Side-chain edits to a minibinder against thioredoxin

The binder, a 64-residue miniprotein, covered the surface of thioredoxin around its Cys-Val-Pro-Cys motif, including a nearby tryptophan and a loop bearing arginine, valine and isoleucine. All structures and binding outcomes described here were computed predictions, and none was measured experimentally.

Target sequence: MKFYLLVLFLTASCTDASQAQNQESSNQTEQTTITQENAENDEIEYLVTFIELGSVNCVPCKMMQPVMKEIEEEFGDQVKVIFYDVWTEEGQPYSQKYGIRVIPTQVFLDKHGNEYYRHEGFFPKEEIIEILKMQGVE

Starting binder sequence: MKELLMEENGTFFLYRLTDEDGDEYYFPYAVDEDGEYYRTFFDADEAGLKDVRMFYKWFKFRNQ

Modelled complex:
């Protein structure tokens, strides 16, 4: 898709980010079966909370769904991924809480819950990873 | 890209956009009392039109 319109706030750069490869992490967990006593993990400390505020059907929101899934699969022990659907009663208050006007909007919180970055529109996975690395995510 | 204004209601506007490949989108936008834009876009189909109405409701009740 090519464009020079006012839609350029949602920009052409968002169209082809879906081709990134990141499949290497799922191969190595096939067999580690030892006595495992996982304590309750209510005390997991995330380095980043990655919040997407959007809807299920806006075009760039749909493009973000696989991106969020890949981030959660690859970094889910370090990054908490949250999606708020701002069309629902449960999600709508978060659009005002974070002061968003464009969907989708991504908000990144550090481990103390403080916002350190935000982006509007489609956000490619590789650029998200750079933002995660700012907080030590590997 | 071609733009066609489909609806105007106060500071709310709905455009239909046609890109160079002939794909169509609904592009709603609205301007609040501080001059800030609320906007996104949807495919130009029945689900997209329904979501335009959800967008309008979201804007209309933004301070509630």
């Amino acid at each position: 898709m090519k464009f020079y319109l006012l839609v350029l706030f949602l920009t052409a750069s968002c169209t082809d980010a879906s081709q990134a490869q990141n499949q290497e992490s799922s191969n190595q967990t096939e067999q580690t079966t030892i006595t495992q006593e996982n304590a309750e993990n209510d005390e997991i400390e995330y380095l980043v909370t990655f919040i997407e505020l959007g809807s299920v059907n806006c075009v760039p929101c749909k493009m973000m769904q696989p991106v969020m899934k890949e981030i959660e699969e690859e970094f889910g022990d370090q990054v908490k991924v949250i999606f708020y659907d701002v069309w629902t009663e449960e999600g709508q208050p978060y659009s005002q809480k974070y002061g968003i006007r464009v969907i989708p909007t991504q908000v990144f919180l550090d481990k103390h819950g403080n916002e350190y970055y935000r982006h509007e529109g489609f956000f490619p996975k590789e650029e998200i990873i750079e933002i995660l690395k700012m907080q030590g995510v590997e | 890209m071609k733009e066609l204004l489909m609806e105007e209601n106060g500071t709310f506007f709905l455009y239909r956009l046609t890109d160079e490949d002939g794909d169509e989108y609904y592009f709603p936008y609205a301007v609040d009392e501080d001059g800030e834009y609320y906007r996104t876009f949807f495919d130009a189909d029945e689900a997209g039109l329904k979501d335009v109405r959800m967008f309008y409701k979201w804007f209309k009740f933004r301070n509630q």

At the start, the binder's fourth strand lay against target Arg101, the following loop reached target Val59 and Ile103, and its helix covered target Trp87. Each variant was made from, and compared with, the baseline, meaning the best design up to that point. Edits were carried forward only when a variant ranked better.

The variant F41D + R62K ranked far worse than the start. Binder Phe41, in the loop, had rested against target Leu10, Val59 and Pro60, whereas Arg62, in the binder's helix, only grazed target Gln96. No reliable pose was obtained, but placing a charged aspartate against that nonpolar patch was a plausible cost.

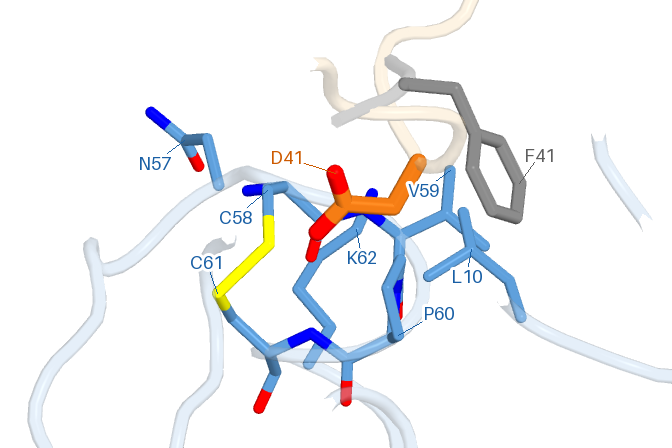
F41D is overlaid on the starting pose near target Leu10, Val59 and Pro60, with the old side chain gray, the new one orange and target residues blue. Throughout, dashed lines are the polar contacts of just the one model drawn; the text follows the consensus of the predictions, so the two can differ.

With F41L + R62L, the modelled interaction became far stronger, and this variant became the baseline. Binder Leu41 kept the packing and backbone hydrogen bond with target Val59, while Leu62 settled against target Ser95 and Gln96. The pose shifted: binder Arg39 gained a backbone hydrogen bond to target Ile103, binder Phe61 met target Gln92, and contacts with target Asn57 fell away. Leucine may have fitted the target helix better than a long, charged arginine, although neither edit was tested alone.

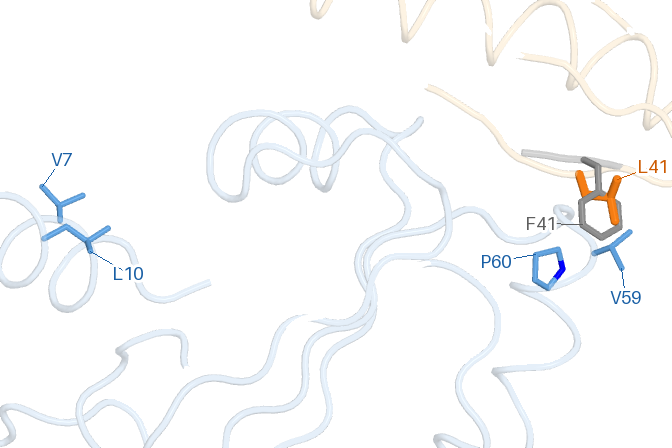
F41L is shown beside target Val7, Leu10, Val59 and Pro60.

Computed binding dropped sharply for T40A + M54Y + W58F, which could not be placed with confidence. In the baseline, binder loop residue Thr40 hydrogen-bonded to the backbone of target Ile103, and helix residue Met54 touched target Trp87. Binder Trp58 nestled among target Val86, Trp87, Ser95, Ile100, Arg101 and Ile103 and hydrogen-bonded to Ser95. Phenylalanine would fill less of that site and could not make the bond, though the other edits may also have contributed.

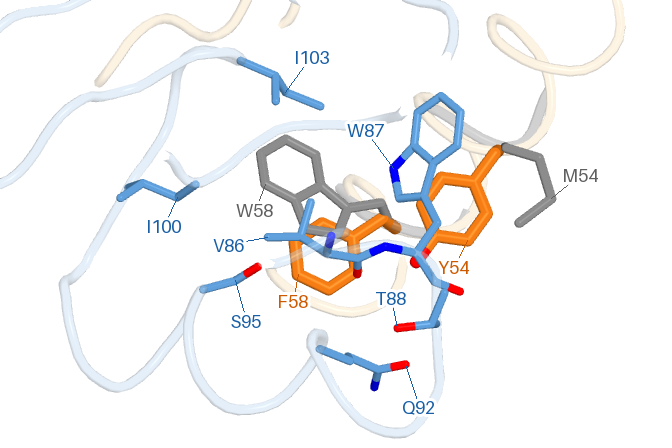
W58F and M54Y are overlaid on the baseline pose near target Trp87, Ser95 and Ile103.

D51I + M54V also ranked far worse and gave no dependable pose. In the binder's helix, Asp51 had only skimmed target Asn57 and Trp87, while Met54 lay against Trp87. Valine lacks methionine's reach, and two β-branched residues may have destabilized the helix.

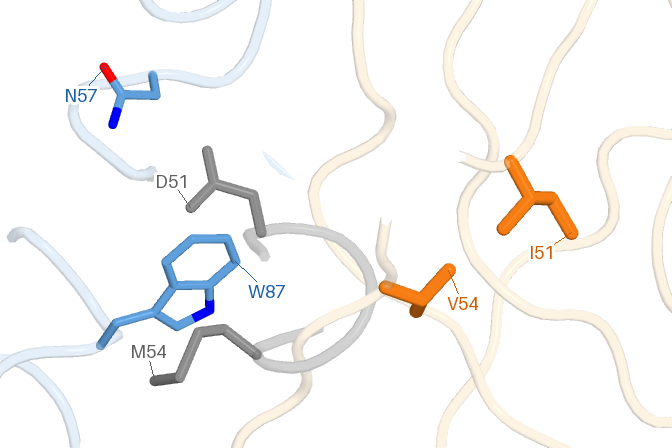
D51I and M54V are overlaid on the baseline pose beside target Asn57 and Trp87.

E36P + F42R + F61M made the modelled interaction much weaker. Binder Glu36 had contacted target Arg101 from the fourth strand, binder Phe42 had covered target Cys58 and Trp87 from the loop, and binder Phe61 had met target Gln92. The new pose was uncertain, but proline could have disrupted the strand, and arginine brought charge to a largely nonpolar site.

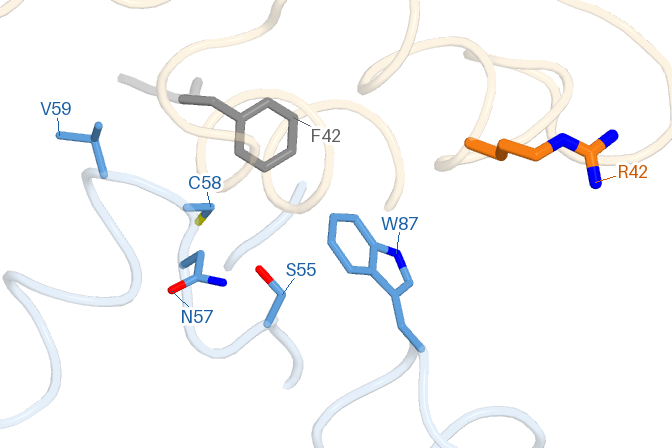
F42R is overlaid on the baseline pose near target Asn57, Cys58 and Trp87.

Computed binding went down with R39I + L41F. On the binder's fourth strand, Ile39 kept the backbone hydrogen bonds to target Arg101 and Ile103 and touched target Phe9, but lost arginine's packing on target Val102 and salt bridge to Glu120. In the shifted pose, binder Phe41 reached target Pro60 and binder Phe61 reached target Gln96. The losses at position 39 may have outweighed these gains.

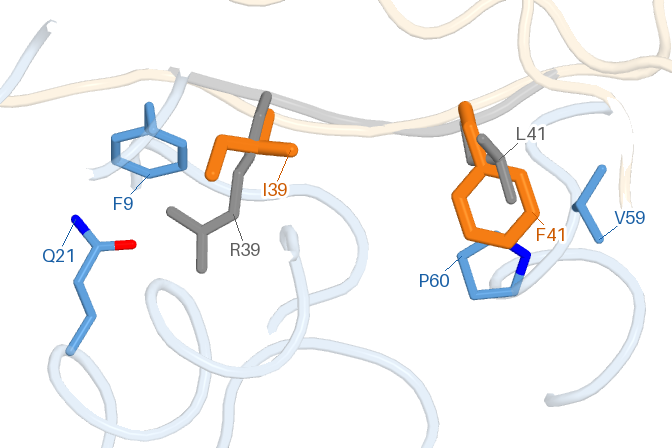
R39I and L41F are shown near target Phe9, Val59 and Pro60, with the old binder superimposed.

P28A + E36N + T40A ranked worse. Binder position 28, in the third strand, had no persistent target contact in either form, and Asn36 still lay against target Arg101. Binder Ala40 touched target Ile103 but lacked threonine's hydrogen bond, and binder Leu62 left target Ser95 as the pose moved. Either loss, or an effect on the binder's fold, could have been responsible.

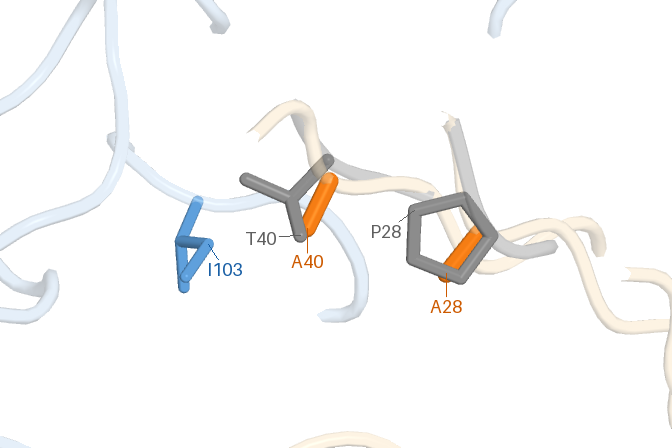
T40A and P28A are shown with target Ile103, with the old binder superimposed.

For Y37F + F42D + F55Y, computed binding fell steeply and no clear pose emerged. Binder Tyr37, in the fourth strand, had only brushed target Arg101 and Val102, whereas loop residue Phe42 and helix residue Phe55 both contacted target Trp87. Exchanging the Phe42 ring for a carboxylate was the most drastic change and a likely cause.

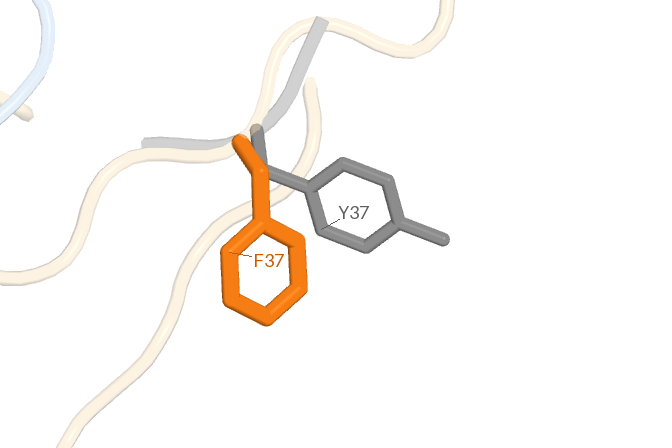
Y37F is overlaid on the baseline pose, with no target residue near enough to draw.

The modelled interaction was far weaker with Y38W + W58Y, and its geometry was unresolved. Binder Tyr38 had leaned on target Arg101 from the fourth strand, where tryptophan may have been too bulky. At binder position 58, tyrosine probably could not reproduce both the indole's broad packing and its hydrogen bond to target Ser95.

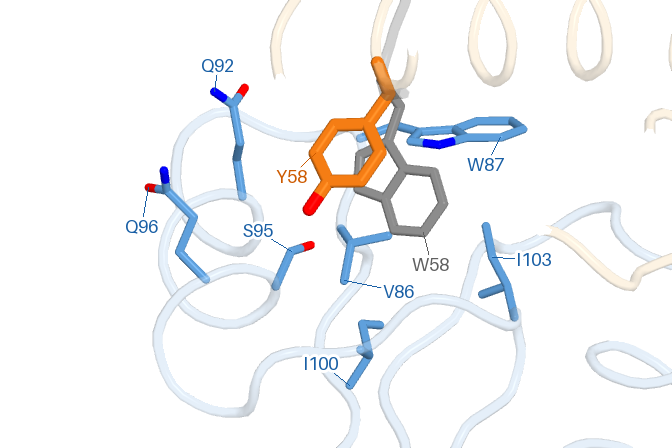
W58Y is overlaid on the baseline pose among target Val86, Trp87, Ser95 and Ile100.

R39L + F55Y + F61Y ranked far worse. Binder Leu39 scarcely reached target Val102 and Ile103, and both the backbone hydrogen bonds and the salt bridge at this position disappeared. Binder Tyr55 stayed on target Trp87, and Tyr61 gained a hydrogen bond to target Gln96. The shifted pose added other contacts, including a salt bridge from binder Asp32 to target Arg101, but these apparently did not offset the lost backbone pairing.

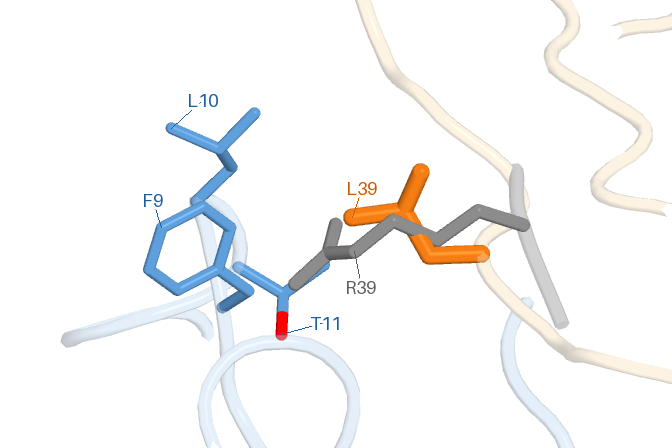
R39L is shown near target Phe9, Leu10 and Thr11, with the old binder superimposed.

D43Y + F55W sent computed binding far down. Binder loop position 43 traded a salt bridge with target Lys62 for packing on Val59, while the larger Trp55 remained against target Trp87. Contacts with target Asn57 appeared, but binder Arg39 lost its backbone hydrogen bond to target Ile103. The added packing seemed a poor substitute for those polar interactions.

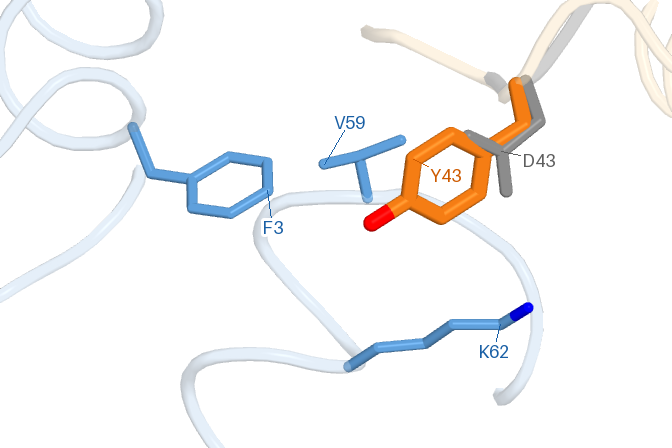
D43Y is shown near target Phe3, Val59 and Lys62, with the old binder superimposed.

L41I + W58F ranked far worse, with no trustworthy placement. Isoleucine's branching may have disturbed the binder loop where Leu41 bonded to the backbone of target Val59. Binder Trp58 had again been replaced in a variant that fared badly, suggesting a need for the indole, although it was never edited alone.

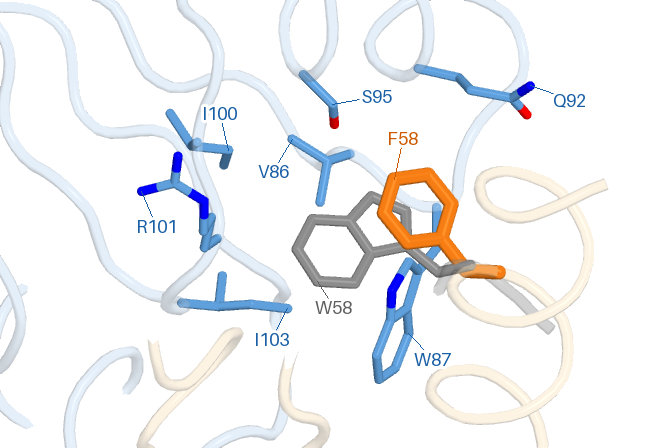
W58F is overlaid on the baseline pose among target Trp87, Ser95, Arg101 and Ile103.

Y37L + Y38E + M54V greatly weakened the modelled interaction and left the pose undetermined. Binder Tyr37 had made little contact, so the likelier costs were removing the Tyr38 ring from target Arg101 and shortening binder Met54 beside target Trp87. Any attraction between the new glutamate and Arg101 was apparently insufficient.

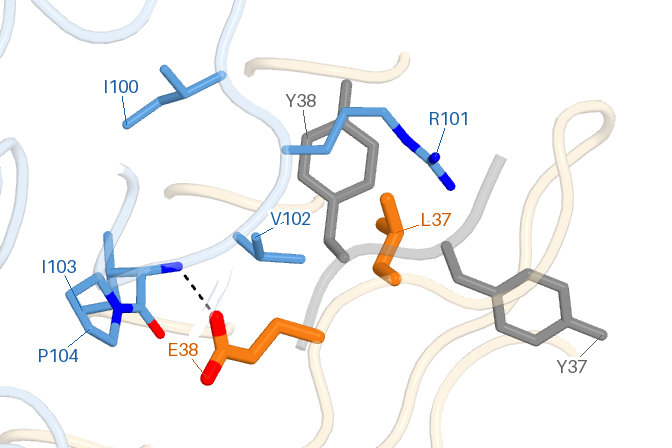
Y37L and Y38E are shown along target Ile100, Arg101, Val102 and Ile103.

Computed binding was much lower for F42L + L62G, which also lacked a reliable pose. Leucine at binder position 42 offered less flat surface to target Cys58 and Trp87. Glycine removed the side chain that had met target Ser95 and Gln96, and may also have loosened the binder's helix.

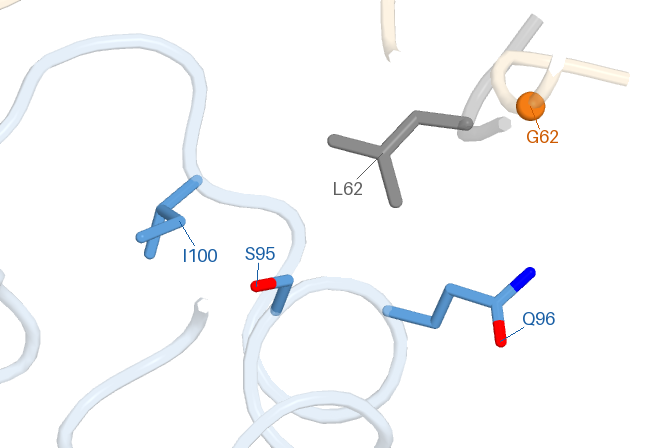
L62G is overlaid on the baseline pose near target Ser95, Gln96 and Ile100.

E36A + Y37E ranked better and became the baseline. On the binder's fourth strand, Ala36 still contacted target Arg101, and Glu37, like the tyrosine before it, only grazed Arg101 and Val102. The pose shifted, and binder Arg39 lost its backbone hydrogen bond to target Ile103. These contacts did not explain the improvement.

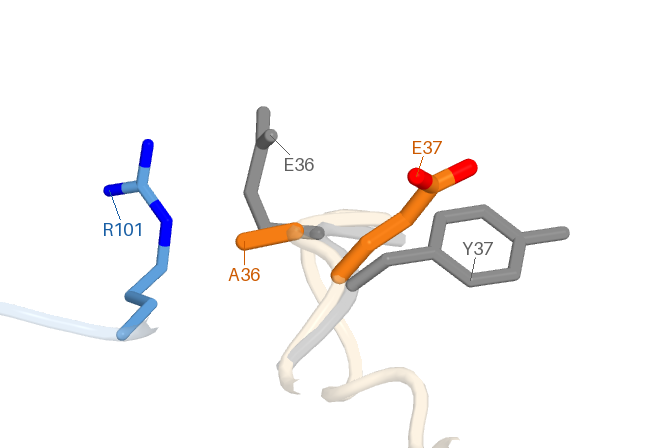
Y37E and E36A are shown beside target Arg101, with the old binder superimposed.

With R39Y + T40A + F61E, the modelled interaction grew stronger, and the edits were kept. Binder Arg39 had been resting on target Val102; Tyr39 retained that contact, added target Thr11 and formed backbone hydrogen bonds with Arg101 and Ile103. Binder Ala40 touched Ile103 without threonine's hydrogen bond, and Glu61 gave up most of phenylalanine's contact with target Gln92 and Gln96. Elsewhere, binder Asp51 gained a hydrogen bond to target Trp87. The aromatic packing and restored backbone pairing plausibly outweighed the losses, but no edit was isolated.

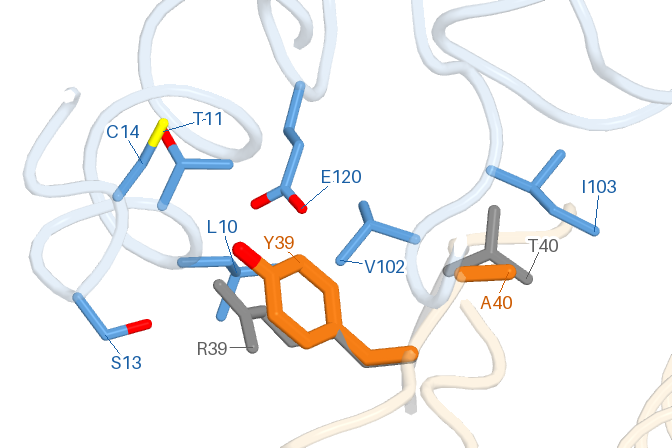
R39Y and T40A are shown near target Thr11, Val102, Ile103 and Glu120.

This variant was the best overall and ranked far better than the start, carrying E36A + Y37E + R39Y + T40A + F41L + F61E + R62L. In its confidently predicted interface, the binder's second and third strands also covered target Phe3, Leu6 and Leu10, and binder Asp21 and Asp23 formed salt bridges with target Lys2.

Final binder sequence: MKELLMEENGTFFLYRLTDEDGDEYYFPYAVDEDGAEYYALFDADEAGLKDVRMFYKWFKELNQ

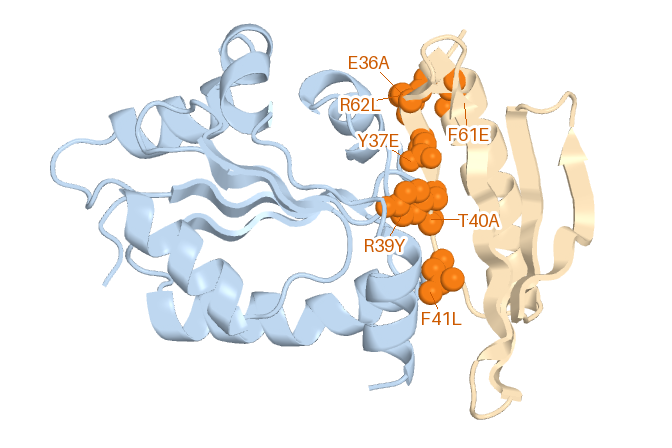
The final complex is shown with the target pale blue, the binder pale orange and side chains that differ from the start as orange spheres.

Taken together, and allowing that edits always came in groups, the predictions favored a binder that paired its backbone with target Arg101 and Ile103 at position 39, and with target Val59 at position 41. Tyrosine and leucine filled those roles in the best design. Around target Trp87 and Cys58, the predictions favored large hydrophobic side chains: binder Trp58, Met54, Phe55 and Phe42. Binder Tyr38 against target Arg101, Leu62 against the target helix and an acidic Asp43 opposite target Lys62 completed the interface, while binder positions 36, 37, 40 and 61 accepted alanine or glutamate in some combinations. The predictions argued against smaller rings at 58, charge at 41 or 42, aliphatic replacements at 39, β-branched residues at 51 and 54, and proline or glycine within the contacting strand or helix.